The surface this binder covers is a patchwork of helices, a short stretch of strand and several loops, with charged and hydrophobic side chains close together. It belongs to holo-[acyl-carrier-protein] synthase from Negativicutes, and the binder is a 67-residue helical minibinder. Every structure and binding outcome here comes from computation, with nothing measured in an assay.

Target: MIIGTGIDIIEIDRIKAAIIRQSFVERVFTLSERQYCESRGLQKASSYAARFAGKEAIMKAFGTGLAGGSLQDIEIFLNDKGCPHVNLSGQFAALARELGVSSIHISLTHAREYAAAQAILWGGK

Starting binder: QEDKKKKQEEQLEELLEEAEEKFKKGEISEEEYFFYLDLIEEAEEANEGDDDDAFEIYMEIVKELLQ

Predicted starting complex, target first:
């Protein structure tokens, strides 16, 4: 069953401005996410924006009652086929186990000006 | 509980004023200013919902960006 859903949209130019600050990038994005996004050339800002929206969509899908932690505890990566997946760690992983989340489904998209993400927490007890 | 919410609201107001001043002085771009406003709004929603953990996540990001 669906345990939670979240959606988020953000202007790519806002993220483009924020990622100029290395401290922001290092606080929010994992090393693996940074390595991928920095390799994207002209799509660097949109790749970061989609992942930021993805992290926010995951937080919204959990709703209230988040156990502390960092946005780095929500890692978004692409598999060999280019499909987005989520690794949870720390307090977010603990909350997912408590709620009975068995799988997380995420979709990322962007247009010229915006990036968006949708997340579904799936499971059942 | 009410005292904590009020203190956290005061912290957000201070960050909002700082962001506005930097924008007016040209120290941050319009895109940076609106992103900081988005983060402050997320922190305010967390505070209203008694979500101290989400509040701290967004608060620390805004503080880092304003340094």
């Amino acid at each position: 069953m669906i345990i939670g859903t979240g959606i988020d949209i953000i202007e790519i130019d806002r993220i483009k401005a924020a990622i100029i600050r290395q401290s922001f990038v290092e606080r929010v994005f994992t090393l693996s996410e940074r390595q991928y996004c920095e390799s994207r050339g002209l799509q660097k800002a949109s790749s970061y924006a989609a992942r930021f929206a993805g992290k926010e969509a995951i937080m919204k899908a959990f709703g209230t009652g988040l156990a502390g932690g960092s946005l780095q505890d929500i890692e978004i990566f692409l598999n060999d086929k280019g499909c987005p997946h989520v690794n949870l760690s720390g307090q977010f992983a603990a909350l997912a186990r408590e709620l009975g989340v068995s799988s997380i489904h995420i979709s990322l998209t962007h247009a010229r000006e915006y990036a968006a993400a949708q997340a579904i927490l799936w499971g059942g007890k | 509980q009410e005292d904590k919410k009020k203190k956290q609201e005061e912290q957000l107001e201070e960050l909002l004023e700082e962001a506005e001043e930097k924008f007016k002085k040209g120290e941050i771009s319009e895109e940076e200013y609106f992103f900081y406003l988005d983060l402050i709004e997320e922190a305010e929603e967390a505070n209203e919902g008694d979500d101290d953990d989400a509040f701290e996540i967004y608060m620390e990001i805004v503080k880092e960006l304003l340094q």

All mutations are in the binder. Each variant is built on and compared with the template, the best design so far.

## Position 38

Problem: Is D38->L predicted to hold the target more firmly than the starting design does?

Solution: No, less firmly. This trades a charge on helix 2 for a hydrophobic side chain, but neither design docks convincingly, so contacts cannot explain the result. The starting design remains the template.

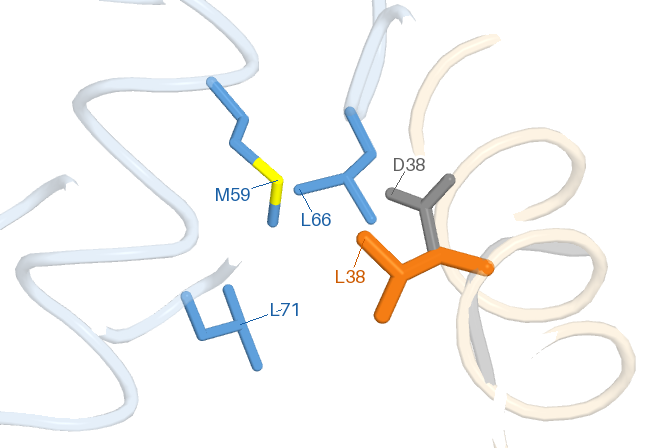
D38->L near target M59, L66 and L71, with the old binder laid onto the new pose (old side chain gray, new one orange, target residues blue). Only one of the repeated predictions is pictured each time, with dashes for its possible hydrogen bonds; the text follows the consensus of the predictions, so the two can differ.

## Positions 36 and 51

Problem: Is Y36->F with D51->N a neutral change for predicted binding?

Solution: No, it's beneficial, and both mutations enter the template. The binder now has a credible pose, in which loop residue N51 hydrogen-bonds to the backbone of target G63 and rests against target T64. F36 makes no consistent contact. That suggests N51 matters more, though neither mutation is tested alone.

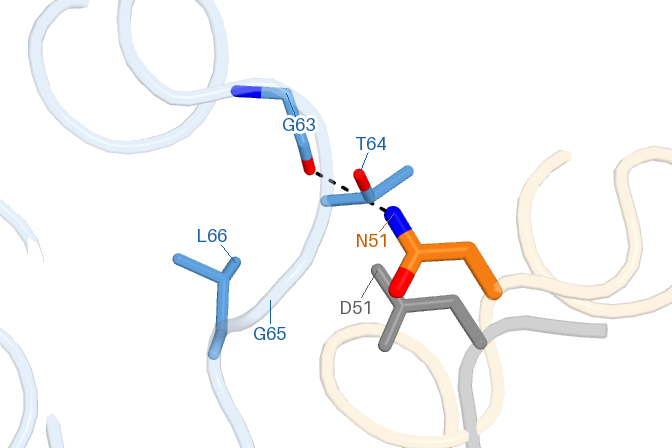
D51->N beside target G63, T64, G65 and L66.

## Positions 32 and 58

Problem: Suppose E32->A and Y58->R are present. Is this expected to be a poorer binder?

Solution: Yes, a much poorer one, with no reliable pose. In the template, E32 touches target A17 and pairs with target R21, while Y58 on helix 3 hydrogen-bonds to target E56 and lies against target M59. Either loss could be responsible.

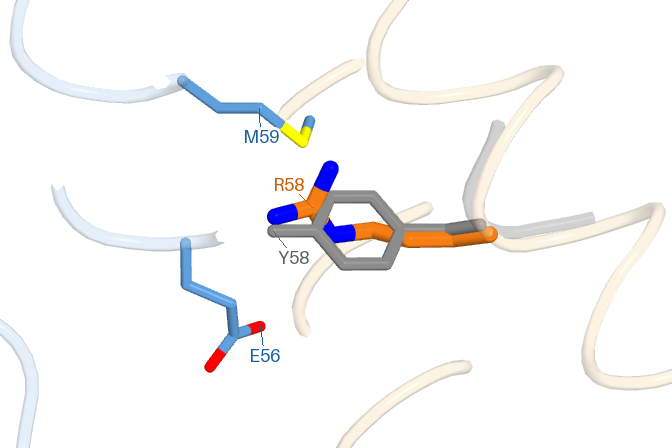
Y58->R near target E56 and M59, with the variant laid onto the template's pose.

## Positions 34 and 53

Problem: Is the F34->Q, D53->Y variant a predicted improvement?

Solution: No, a step backward, and its placement is uncertain. The template's F34 leans on target R14, and D53 hydrogen-bonds to the backbone of target L66 and A67. A tyrosine may be too bulky so close to that loop.

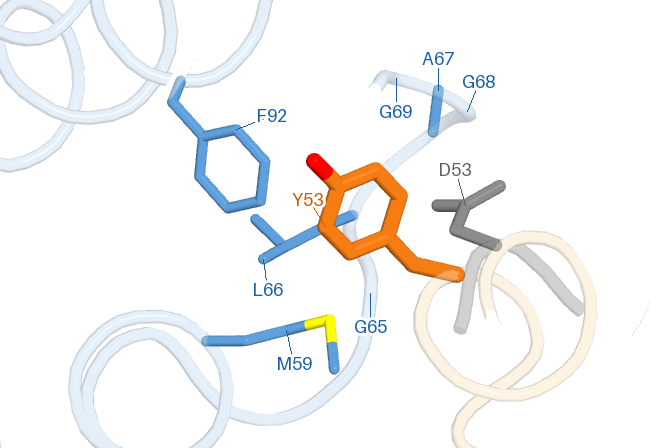
D53->Y near target M59, F92 and the loop from G65 to G69.

## Position 42

Problem: Can E42->R out-bind the template in the prediction?

Solution: No, it ties, and the template stays. E42 sits beside two like charges, target D8 and E56, and arginine forms salt bridges with both. It also comes close to the positive target K60, which may offset the gain.

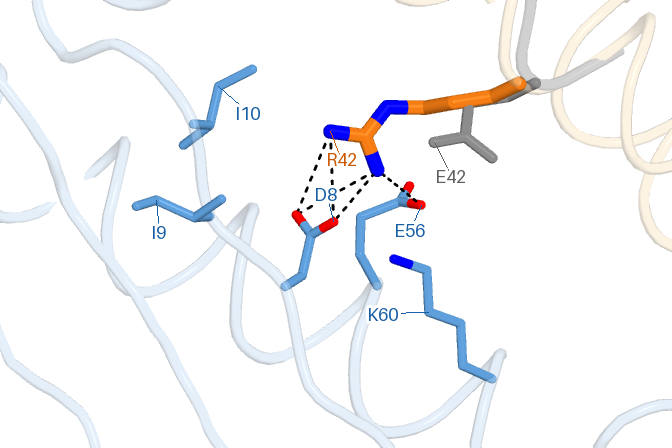
E42->R among target D8, I9, I10, E56 and K60.

## Positions 34 and 58

Problem: Is F34->S with Y58->K worth pursuing for binding?

Solution: No, it is predicted to bind far worse and no longer docks reliably. It removes the rings that meet target R14 and M59. Twice now, a flexible positive side chain at 58 has accompanied a large loss despite the nearby acidic target E56, though never on its own.

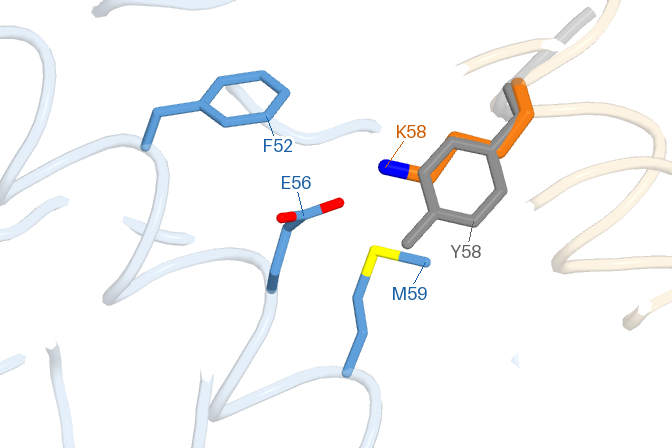
Y58->K near target F52, E56 and M59, with the variant laid onto the template's pose.

## Positions 31 and 61

Problem: Do E31->D and I61->L tighten the modelled hold on the target?

Solution: No, it is about as firm, and neither is kept. Position 31 swaps one acidic neighbor, target E11, for another, target D13. I61 nestles against target F24, V28 and L71, whereas leucine meets target R27, F52 and L71. This hydrophobic patch seems to accept either shape.

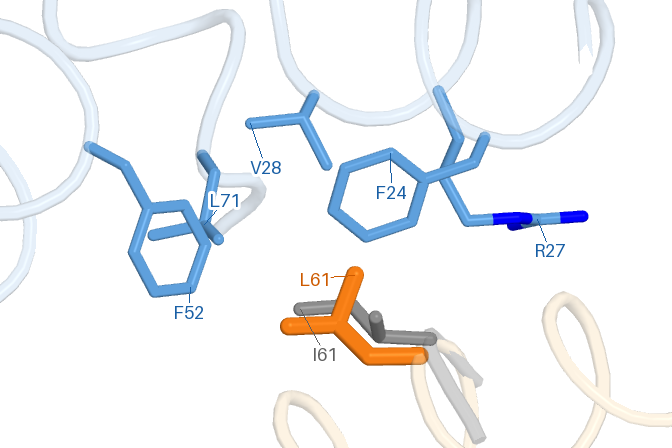
I61->L among target F24, R27, V28, F52 and L71.

## Positions 60 and 64

Problem: Is E60->D with E64->A neutral for computed binding?

Solution: No, it helps, and both join the template. The shorter D60 keeps the salt bridge to target R27 and now also presses against it. A64 gives up its own bridge to that arginine but still touches it, and hydrogen-bonds to target S23 through its backbone. Shorter side chains may let helix 3 settle better, even though binder L65 and Q67 lose backbone bonds to target R21.

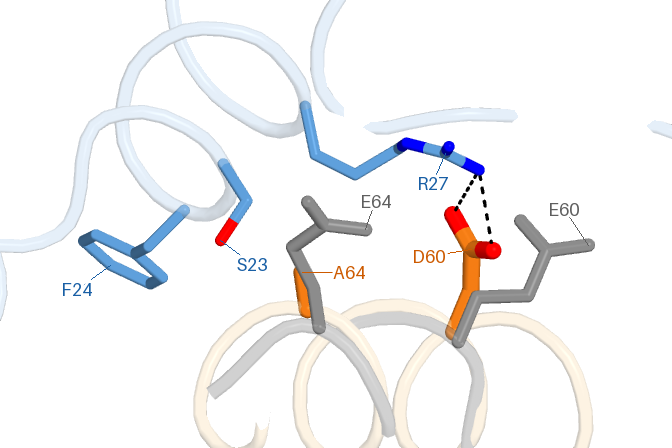
E60->D and E64->A beside target S23, F24 and R27.

## Positions 42 and 61

Problem: Suppose we make E42->D and I61->T. Does predicted binding suffer?

Solution: Yes, it does. D42 is still an acid next to target E56. Of isoleucine's partners, T61 keeps target F24 but loses V28 and L71. The smaller, more polar threonine probably underfills a patch that leucine could occupy.

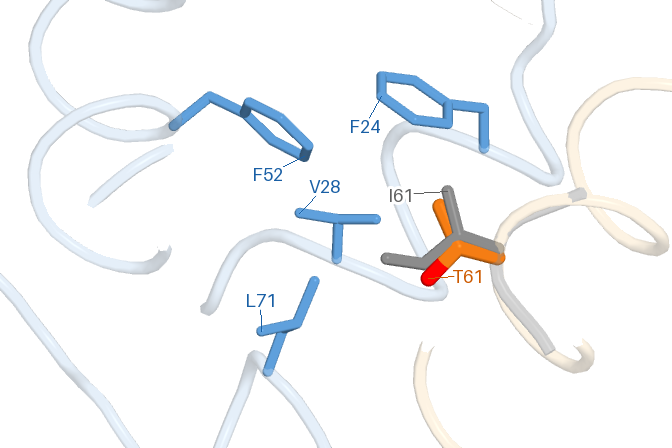
I61->T near target F24, V28, F52 and L71.

## Positions 31 and 64

Problem: Does the model rate E31->N with A64->Q as an improvement?

Solution: No, it is a large step backward, without a dependable pose. The template's E31 touches target D13, and A64 sits against target S23 and R27. Glutamine may restore the bulk that alanine relieved.

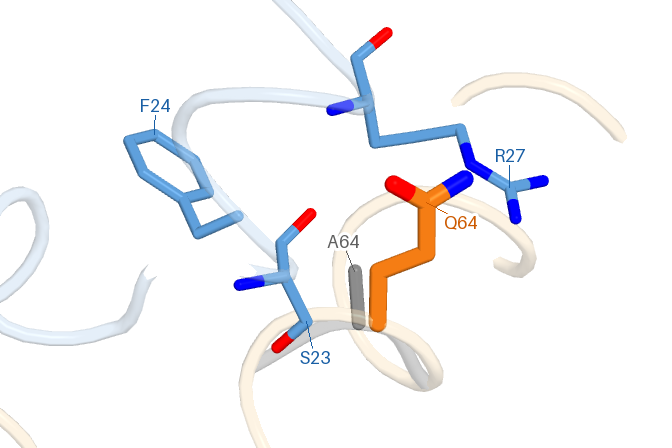
A64->Q near target S23, F24 and R27, with the variant laid onto the template's pose.

## Positions 27, 34, 35 and 38

Problem: Can a variant with E27->A, F34->Y, F35->M and D38->T out-bind the template?

Solution: No, it is predicted to fall far short, and its pose is uncertain. The template's E27 makes a backbone bond to target R21, F34 only grazes target R14, and D38 forms a salt bridge with that arginine. F35 is lodged among target I10, R14, I15, A18, F24 and F52. Losing that ring is a plausible cause, but four simultaneous mutations leave the question open.

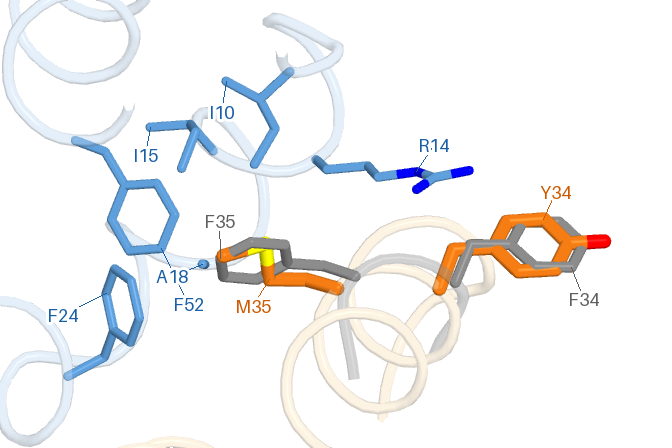
F35->M and F34->Y near target I10, R14, I15, A18, F24 and F52.

## Positions 53 and 65

Problem: Is D53->I with L65->Y worth pursuing?

Solution: No, predicted binding is worse. I53 still touches the target loop from G65 to A67 but cannot make aspartate's hydrogen bonds, and binder I57 loses contact with target L66. Y65 keeps leucine's contacts with target A18 and F24 and adds target R21. Crowding at the loop may outweigh that addition.

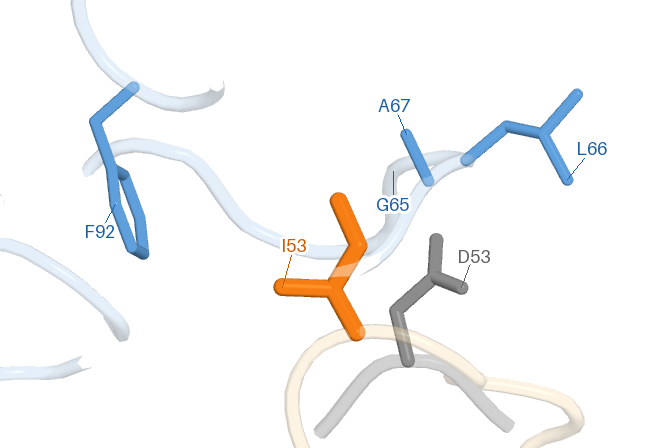
D53->I near target G65, L66, A67 and F92.

## Position 53

Problem: Does D53->G alone give a firmer predicted grip?

Solution: Yes, far firmer, and it becomes the template. Glycine gives up the hydrogen bonds and only brushes target L66, A67 and G68. Binder I57 shifts from target L66 to G68, binder E31 gains a salt bridge with target R14, and binder Q67 reaches target S23. Together with the tyrosine and isoleucine variants, this suggests that room at the loop is worth more than hydrogen bonds to it.

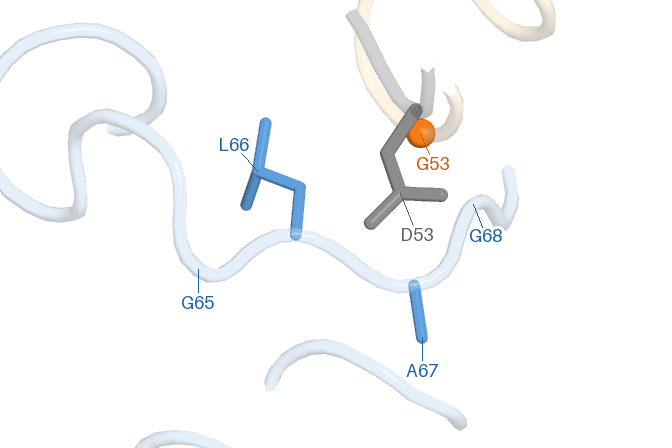
D53->G beside target G65, L66, A67 and G68.

## Position 42 again

Problem: On this template, is E42->R neutral for predicted binding?

Solution: Yes, about neutral, and it is not kept. Arginine again bridges target D8 and E56 while approaching target K60. Salt bridges often contribute little overall, because the charges must shed water to form them.

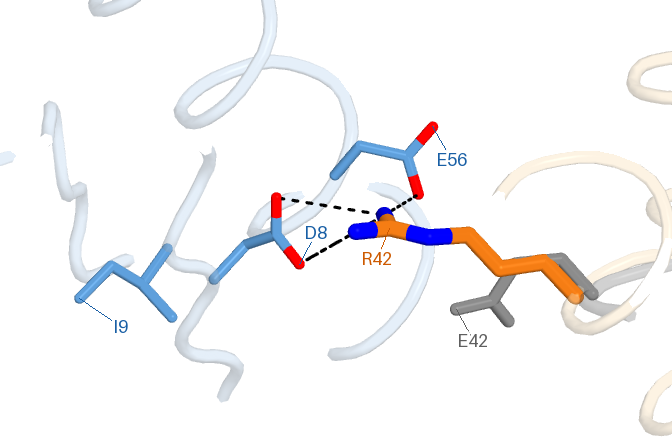
E42->R near target D8, I9 and E56.

## Positions 33 and 38

Problem: Suppose Y33->F and D38->L are present. Do we expect a poorer binder?

Solution: Yes, far poorer. Position 33 has no lasting contact as either residue. L38 gives up the salt bridge to target R14 and merely skims target I10, while binder Q67 loses target S23. Leucine also fared badly here by itself, so it is the likelier cause.

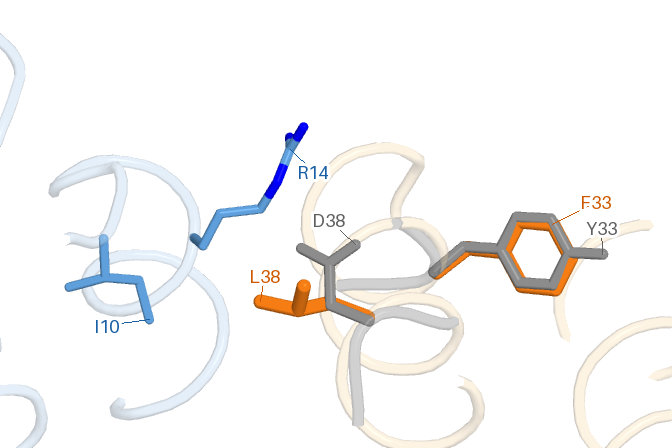
D38->L and Y33->F, with target I10 and R14.

## Positions 32, 34, 42 and 58

Problem: Do E32->L, F34->G, E42->R and Y58->H together improve predicted binding?

Solution: Yes, and all four are carried forward. L32 trades a salt bridge with target R21 for hydrophobic contact spanning target A17 and A18. G34 hardly meets target R14, so a ring there appears dispensable. R42 bridges target D8 and E56. H58, a smaller ring than tyrosine, keeps the hydrogen bond to target E56 and lies against both it and target M59. E42->R was neutral alone, so the gain probably involves the other mutations or their combination.

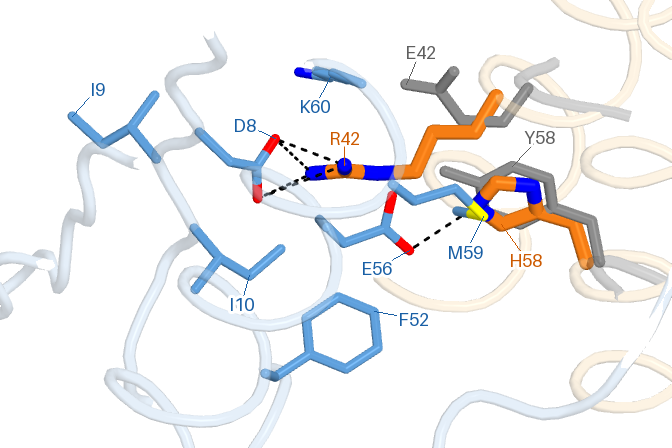
E42->R and Y58->H among target D8, I9, I10, F52, E56, M59 and K60.

## Positions 31 and 66

Problem: Can E31->N with L66->M beat the template's computed binding?

Solution: No, it ties, and the template stands. N31 touches target D13 as glutamate did, and binder position 66 stays at the fringe of target R21. Binder D38 regains a salt bridge with target R14, without evident benefit. Since N31 is tolerated here, A64->Q looks more responsible for their earlier joint loss.

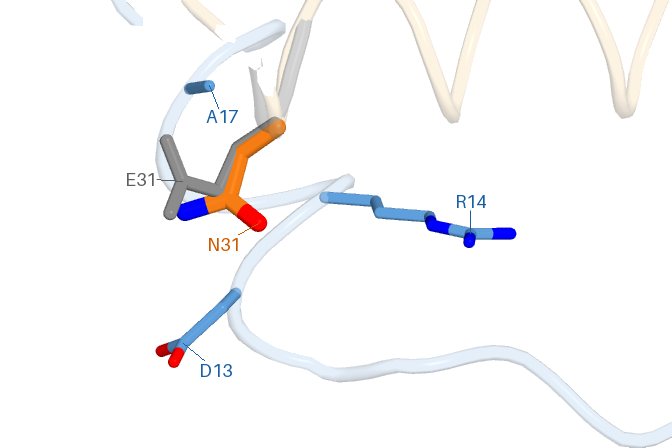
E31->N near target D13, R14 and A17.

## Positions 31, 42, 56 and 65

Problem: Is the variant with E31->D, R42->I, E56->Y and L65->E worth pursuing?

Solution: No, it is predicted to bind far worse, with no trustworthy pose. E31->D was tolerated earlier. Of the rest, I42 cannot bridge target D8 and E56, binder Y56 adds bulk near target A67 and G68, and E65 puts a charge where leucine met target A18 and F24. Any of these could contribute.

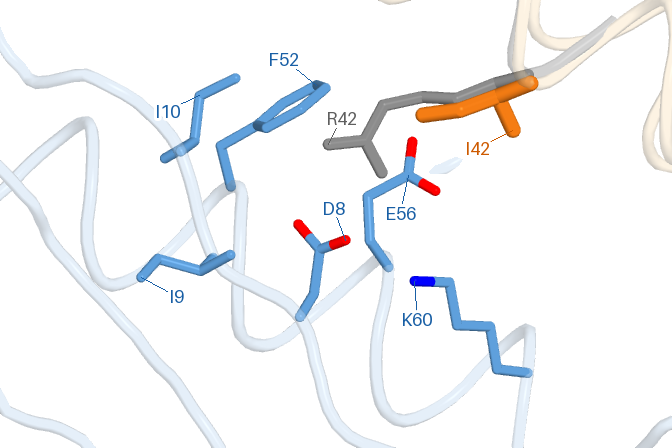
R42->I near target D8, I9, I10, F52, E56 and K60, with the variant laid onto the template's pose.

## What this target wants

The best design carries E32->L, F34->G, Y36->F, E42->R, D51->N, D53->G, Y58->H, E60->D and E64->A. It is predicted to bind far better than the starting design, and its interface is modelled with confidence.

Final binder: QEDKKKKQEEQLEELLEEAEEKFKKGEISEELYGFFLDLIERAEEANEGDNDGAFEIHMDIVKALLQ

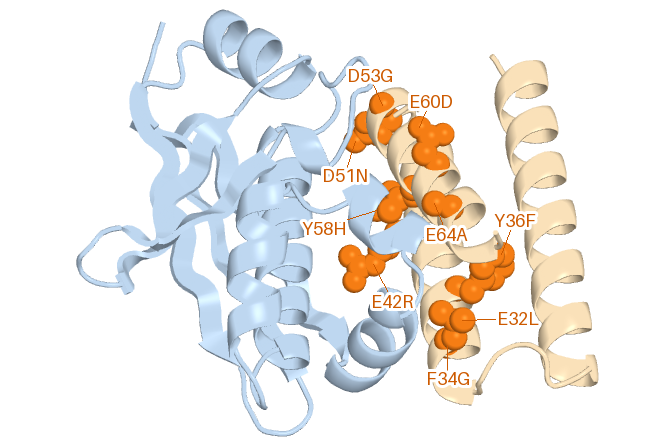
The whole final complex, with the target pale blue, the binder pale orange and side chains that differ from the start as orange spheres.

The predictions favor a hydrophobic center. Binder F35 sits among target I10, I15, F24 and F52, with L32 and L65 covering target A18. Binder I57 meets target M59, L71 and F92, and position 61 takes isoleucine or leucine against the patch around target L71.

Around that center, they favor small residues. Glycine at 53, facing the target's glycine-rich loop, is the one mutation shown to help by itself. Alanine at 64 and aspartate at 60 suit target S23 and R27 as a pair.

At the polar edges, they favor N51 against the backbone of target G63 and a hydrogen-bonding ring at 58 between target E56 and M59. R42 complements target D8 and E56 but brings no gain alone.

The predictions argue against leucine at 38. On the weaker evidence of combined mutations, they also discourage bulk at 53 or 64, lysine or arginine at 58, polar residues at 61 or 65, and giving up the ring at 35.